Q: What surface does this nanobody cover on its target, the PTS fructose transporter subunit IIB? Here are the sequences.

Target: MKKIVAICACPMGIAHTYMAADAIEEAANELGYQVKVETQGASGIEDKLSPKDIKEADLIMIASAVKISQSNRLEGYEDKIVKVELKQAINNSLNIIKEHI

Starting nanobody: EVQLVESGGGLVQPGGSLRLSCAASGFTNPAPVMYWVRQAPGKGLEWVATIRKNPSHKYYVDSVKGRFTISRDNAKKSLYLQMNSLRAEDTAVYYCARAEYIYDSGGYPDGYTEYRGQGTLVTVSS

Co-folded model of the target and the binder:
């Protein structure tokens, strides 16, 4: 089974970070993929991706309007990373995943 | 006609509890994200708590963690805030909010917008 991981972050961190997380999870579930989405919102980092999560991922989506915290975890996985705007993640995650996995 | 209507505010002593409710009507879609914000007298808006479409995902500002619980009932399109161990600094008008997806006139993704109710006043005073 293919696995998608994501990190979502925004300056305000109260709504659109979580809308992006929801959209990515819904798209992955529709495609029958395993999914885990870390959010870096107003309450801090939640559902934090482990080194194992990152290593096992077939796709790493970064949906952020700000510099994400702890980005060194992603070093060495650049070929799996797709960076997208939060607006695109919210509105177009299904197509983005299909094009990159 | 879309509406969010908050209720359950009132006067309470420090250490007391209140349960806020928010009823949503006129929306055709389940809300993906709902949240509470508050405005203390003479202050700006402060985010309090957010709940995702899957209600097991809940997030809080540090000052209310352990005291407040956000919840939702997707079937009733309702949002709740259980407020325990209330303090004077919790005095504010509390607003229910929901985020919605939007598209521009050409049908292209245009992000999201917010709907916010008229608020319910919570006063915590000895």
């Amino acid at each position: 089974m293919k696995k998608i991981v994501a990190i979502c972050a925004c300056p305000m961190g109260i709504a659109h970070t979580y809308m992006a997380a929801d959209a990515i999870e819904e798209a992955a579930n529709e495609l029958g993929y395993q999914v885990k989405v870390e959010t870096q919102g107003a309450s801090g980092i939640e559902d934090k991706l482990s080194p194992k999560d990152i290593k096992e991922a077939d796709l790493i989506m970064i949906a952020s309007a700000v510099k994400i915290s702890q980005s060194n975890r992603l070093e060495g996985y650049e070929d799996k990373i797709v960076k997208v705007e939060l607006k695109q993640a919210i509105n177009n995650s299904l197509n983005i995943i299909k094009e990159h996995i | 006609e879309v509406q969010l209507v908050e209720s359950g505010g009132g006067l309470v002593q420090p250490g007391g509890s209140l349960r806020l409710s928010c009823a949503a009507s006129g929306f055709t879609n389940p809300a993906p994200v709902m949240y509470w914000v508050r405005q203390a007298p003479g202050k700006g808006l402060e985010w309090v708590a957010t709940i995702r479409k899957n209600p097991s995902h809940k997030y809080y500002v540090d000052s209310v963690k352990g005291r407040f619980t956000i919840s939702r009932d997707n079937a009733k399109k309702s949002l709740y805030l259980q407020m325990n161990s209330l303090r004077a600094e919790d005095t504010a008008v509390y607003y229910c909010a929901r985020a919605e997806y939007i598209y521009d006139s050409g049908g292209y993704p245009d992000g999201y917008t917010e709907y916010r109710g008229q608020g319910t006043l919570v006063t915590v005073s000895s």

A: It covers a helical face and the neighbouring loops. The target offers nonpolar surface at I14, A15, Y18, M19 and I90, along with acidic side chains such as D22, E25, E26 and E46. The binder's CDR2 faces Y18 and the acids, CDR1 lies over A15 and M19, and CDR3 reaches H16, I90 and N91. Numbering is sequential along each chain and follows no antibody scheme. Nothing here is measured, as both structures and effects on binding are computed.

Q: What does Y112F do in the binder's CDR3?

A: It performs about the same in silico, so the start remains the running best. Without the hydroxyl, the hydrogen bond to target H16 disappears. The ring still rests against target H16 and M19 but leaves I90, and binder Y35 loses target A15. Those contacts seem to matter little in this setting.

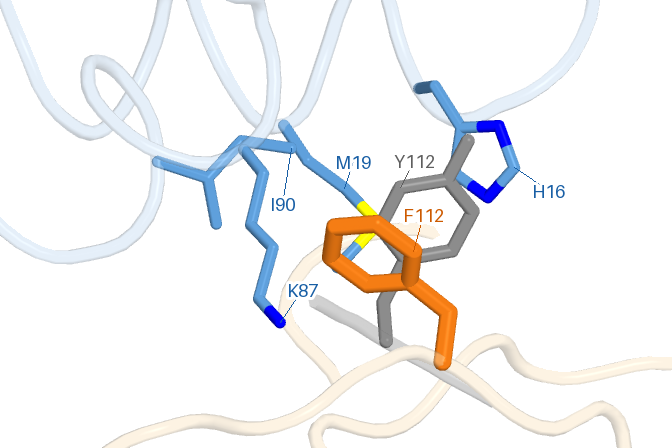
Y112F is shown with the old side chain in gray, the new one in orange, and target H16, M19, K87 and I90 in blue. Only one of the repeated predictions is pictured each time, with dashes for its possible hydrogen bonds; some don't hold up in repeat predictions, and the text doesn't count them.

Q: What about Y59H in CDR2 together with Y101M in CDR3?

A: That design is a poorer predicted binder than the running best. Binder Y59 lies against target Y18 and E46, and binder Y101 against target M19 and I90. Neither replacement can be placed reliably, so contacts cannot say which substitution is responsible.

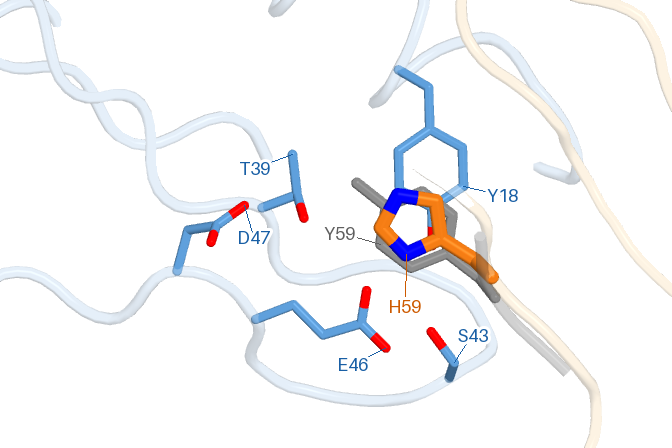
Y59H is shown near target Y18, S43 and E46.

Q: How does K53N in CDR2 fare?

A: It underperforms in silico. Lysine forms a salt bridge with target E26, whereas the shorter, neutral asparagine only grazes target D22. Binder Y112 also loses target I90, but the missing charge pair is the likelier cause.

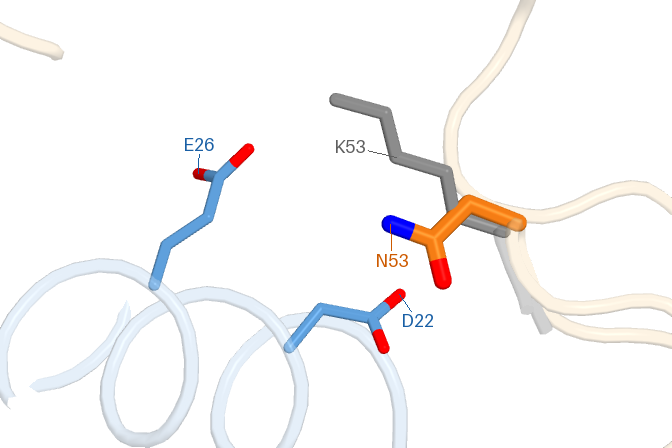
K53N is shown beside target D22 and E26.

Q: And D110E in CDR3?

A: Predicted binding is essentially unchanged, and the substitution is not kept. Aspartate merely brushes target K87 and N91, and glutamate brushes only N91. At this fringe of the interface, lengthening an acid apparently makes little difference.

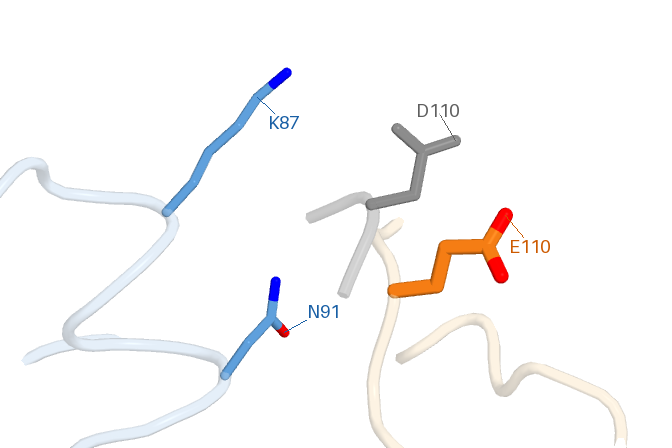
D110E appears with target K87 and N91.

Q: What happens with H57K in CDR2?

A: This design outperforms the start in silico and becomes the running best. Histidine hardly reaches target D47, while lysine forms a salt bridge with it. A long, flexible side chain with a dependable positive charge probably suits this acidic loop better than a short, mostly neutral ring.

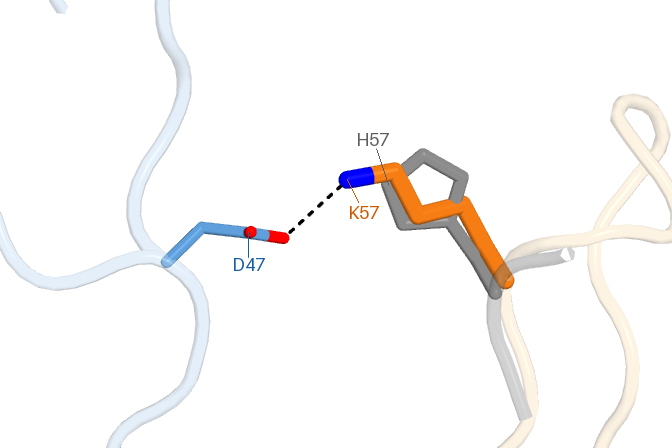
H57K is shown next to target D47.

Q: With K57 carried forward, what does R52Y do in CDR2?

A: It gives a far poorer predicted binder. Arginine lies along target Y18, A21 and D22 and forms salt bridges with D22 and E25. The modelled position of tyrosine is uncertain, but a neutral ring cannot replace those charge pairs, which plausibly explains the drop.

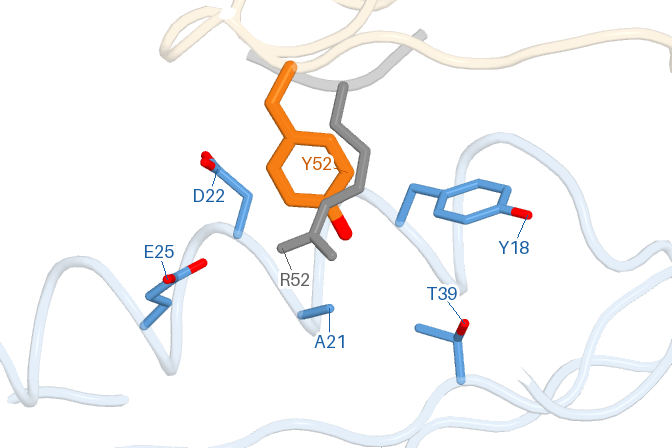
R52Y is shown among target Y18, A21, D22 and E25.

Q: How does Y35D in CDR1 compare?

A: It underperforms the running best in silico. Tyrosine sits against target A15, whereas aspartate just skims target I14. Binder T50 loses its hydrogen bond to the I14 backbone, and binder Y112 loses target I90. New contacts from binder P32 to target M19 and binder P109 to target N91 do not compensate. A charge probably fits badly beside this nonpolar loop.

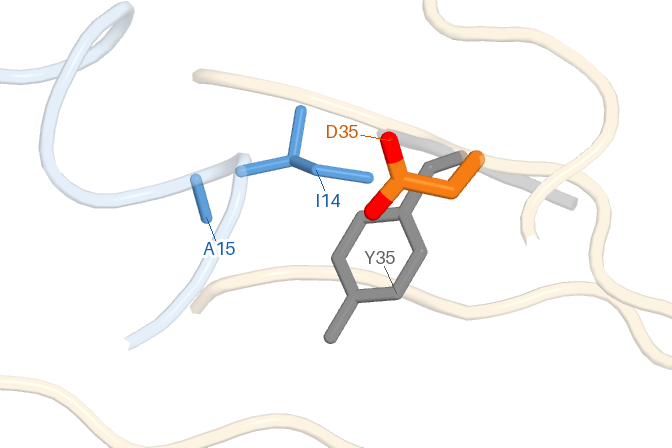
Y35D appears beside target I14 and A15.

Q: What about Y59Q?

A: In silico, it underperforms by a wide margin. Glutamine still touches target Y18 and trades packing against target E46 for a hydrogen bond. That bond seems a poor substitute for the broad, rigid face of tyrosine.

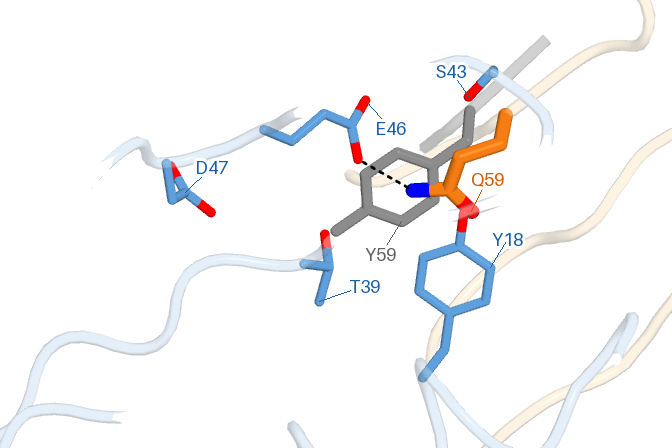
Y59Q is shown with target Y18, T39 and E46.

Q: And Y59L combined with P109I in CDR3?

A: The pair makes a much poorer predicted binder. Leucine keeps tyrosine's partners, target Y18 and E46. Proline rests on target N91, while isoleucine meets target I90 and hydrogen bonds to N91 through its backbone. Binder P32 and Y108 gain contact with target M19 and N91, respectively, but binder Y35, T50 and Y112 lose their links to target A15, I14 and I90. The effects of the two substitutions cannot be separated.

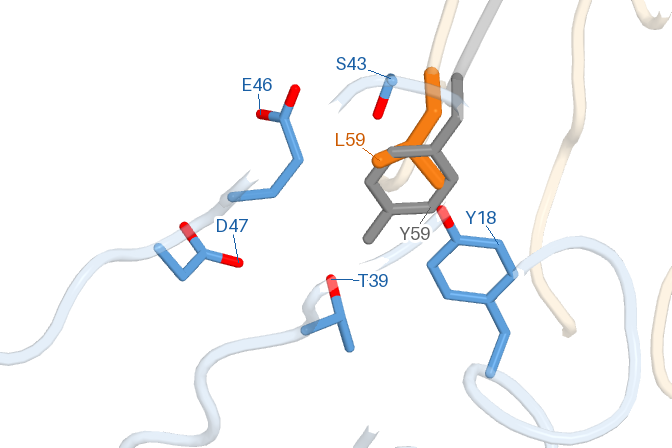
Y59L appears near target Y18, S43 and E46.

Q: What does Y59D do?

A: This design heavily underperforms the running best in silico. Aspartate has no dependable modelled position, so the explanation is an inference from chemistry: it removes the ring lying against target Y18 and may bring a negative charge near target E46.

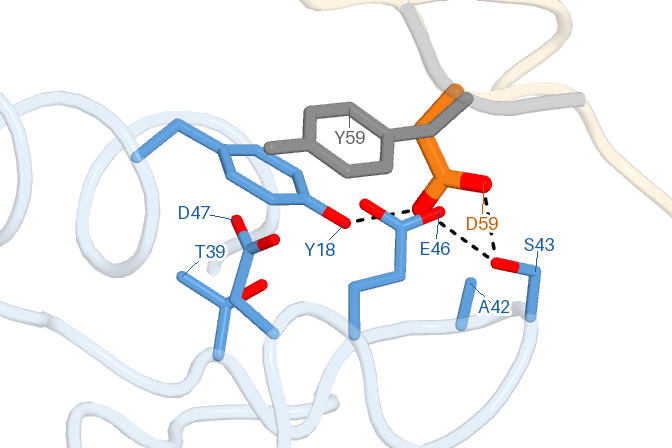
Y59D is shown among target Y18, A42, E46 and D47.

Q: How does Y59H fare on its own?

A: It is a poorer predicted binder. Histidine retains the packing against target Y18 and E46 and adds a hydrogen bond to E46, while binder K57 gains a salt bridge to target E25. These contacts look favorable and do not explain the result.

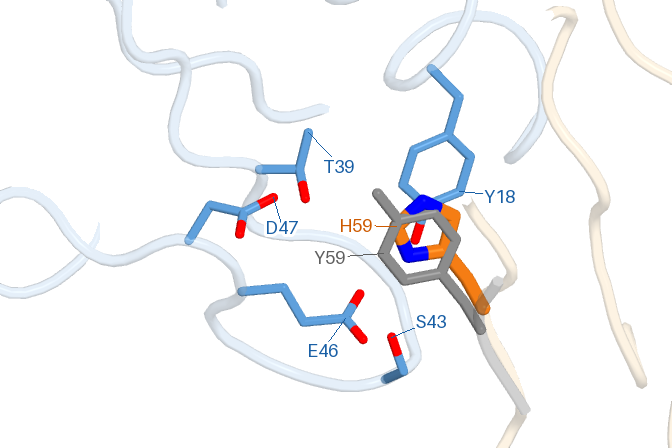
Y59H is shown with target Y18, E46 and D47.

Q: What about K58T in CDR2 with Y103P in CDR3?

A: Together they outperform the running best in silico, and both are carried forward with K57. Neither position holds a lasting contact with the target, before or after. Binder Y101 shifts from target M19 to K87, and binder P109 leaves target N91. Proline may reshape or stiffen CDR3, but the contacts offer no clear cause, and neither substitution can take the credit alone.

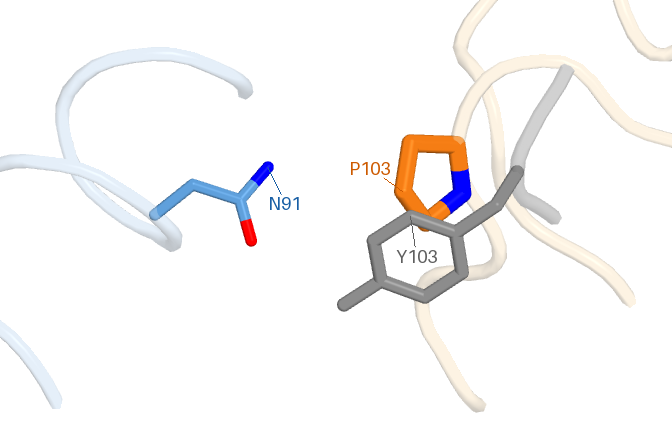
Y103P is shown with target N91.

Q: On that background, what does K53E do?

A: It underperforms in silico. The backbone hydrogen bond to target D22 survives, but the salt bridge and packing with target E26 go, and glutamate sits close to both acids. Repulsion probably contributes, although neutral asparagine also falls short here, suggesting that the positive charge itself is useful.

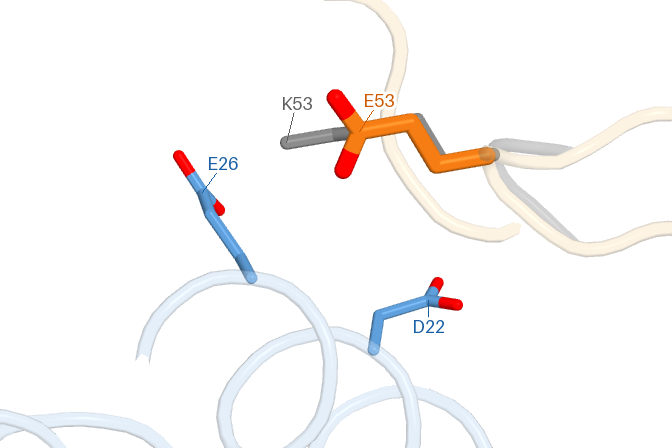
K53E appears beside target D22 and E26.

Q: And K57I?

A: The result is a poorer predicted binder. Isoleucine gives up the salt bridge to target D47 and finds no stable contact in its place. Together with H57K, this suggests that the position rewards reach and positive charge.

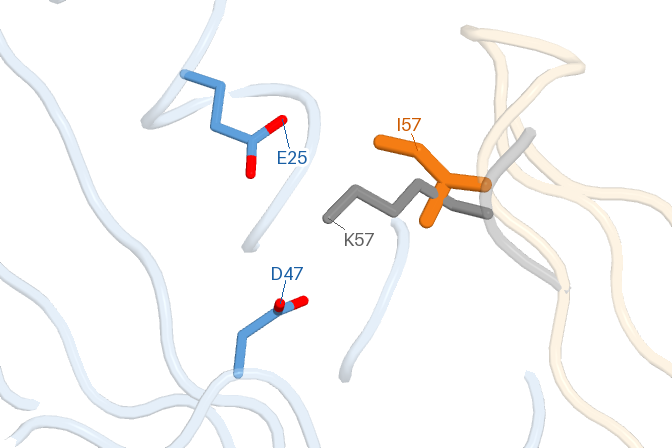
K57I is shown near target E25 and D47.

Q: What does Y112F do on the current running best?

A: Here it makes a better predicted binder and becomes the running best. On this background tyrosine contacts target H16 and I90 without a hydrogen bond to H16. Phenylalanine keeps both partners and adds target K87. The hydroxyl may now be a polar group with nothing to pair with, which could explain why removing it helps here yet makes no clear difference in the starting design.

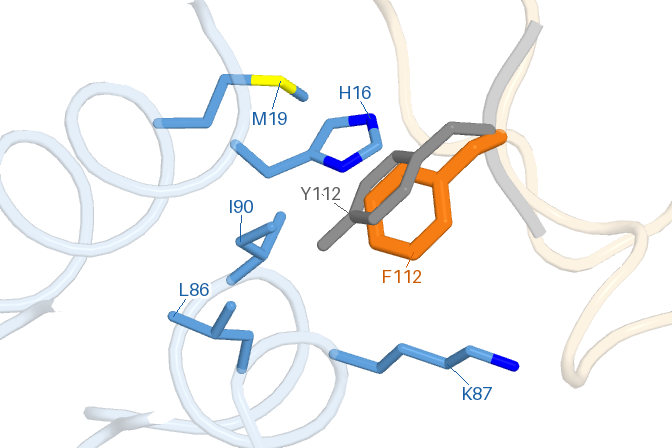
Y112F is shown among target H16, M19, L86, K87 and I90.

Q: With F112 kept, how do Y59R and P109Q fare together?

A: They underperform severely in silico. Arginine preserves the contacts with target Y18 and E46 and adds a salt bridge to E46, while binder position 109 has no settled target contact with either side chain. The contacts do not account for the drop. Other variants cast suspicion on losing Y59, but this design does not isolate it.

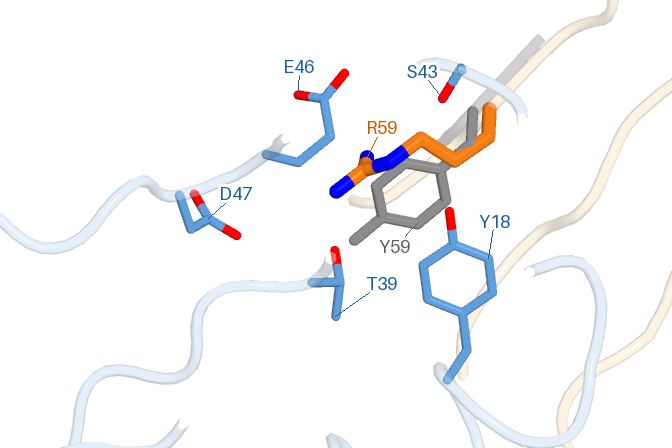
Y59R appears with target Y18, E46 and D47.

Q: What about Y59H alone on this background?

A: It is a far poorer predicted binder than the running best. Histidine again lies against target Y18 and E46 and hydrogen bonds to E46, and binder R52 gains packing with target D22. No lost contact explains this, though the larger tyrosine ring may simply fit the site more closely.

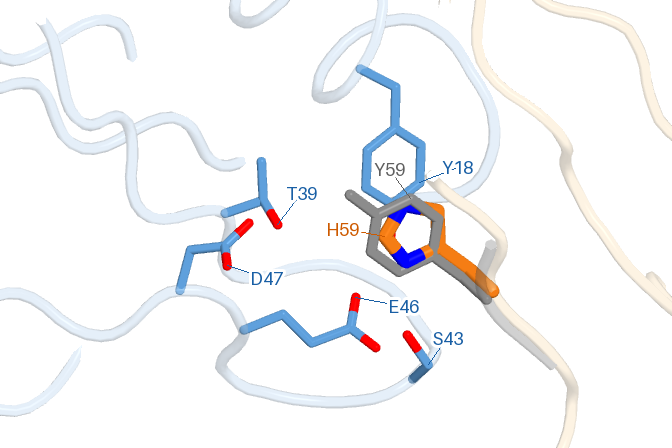
Y59H is shown beside target Y18, T39, S43 and E46.

Q: How does R52Q compare?

A: It underperforms greatly in silico. Arginine's packing against target Y18 and A21 and its salt bridges to D22 and E25 give way to just a hydrogen bond with E25. Binder Y35 also moves from target A15 to I14, and binder F112 from target I90 to A15. As with R52Y, a neutral side chain seems unable to stand in for arginine.

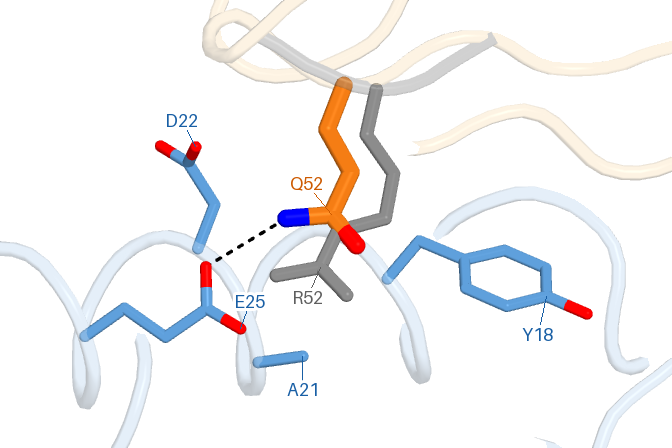
R52Q is shown among target Y18, A21, D22 and E25.

Q: Which design is best overall?

A: The one carrying H57K, K58T, Y103P and Y112F. It is a far better predicted binder than the start, and its interface is modelled with confidence.

Its sequence is: EVQLVESGGGLVQPGGSLRLSCAASGFTNPAPVMYWVRQAPGKGLEWVATIRKNPSKTYYVDSVKGRFTISRDNAKKSLYLQMNSLRAEDTAVYYCARAEYIPDSGGYPDGFTEYRGQGTLVTVSS

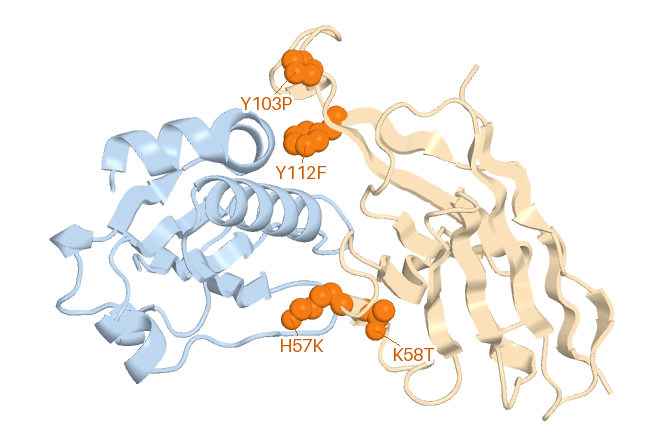
The whole final complex shows the target in pale blue and the binder in pale orange, with side chains that differ from the start as orange spheres.

Q: What does this target want from a binder?

A: The predictions favor positive charges in CDR2, each placed to meet the target's acids: binder R52 for target D22 and E25, binder K53 for target E26, and binder K57 for target D47. They also favor tyrosine at binder position 59, against target Y18 and E46. Every design that replaces it is a poorer predicted binder, even when a hydrogen bond or salt bridge appears.

Elsewhere, the favored design uses nonpolar and aromatic side chains. Binder V33, Y35 and framework W47 cover target I14, A15, Y18, M19 and A42, with binder T50 hydrogen bonding to the I14 backbone, though of these only Y35 is varied. In CDR3, binder Y101 meets target K87, I90 and N91, and phenylalanine is preferred at binder position 112, against target H16, K87 and I90, once the other retained substitutions are present.

The predictions argue against neutral replacements for the binder's R52, K53 or K57, against acids at its positions 35, 53 or 59, and against trading its Y59 ring for a polar contact.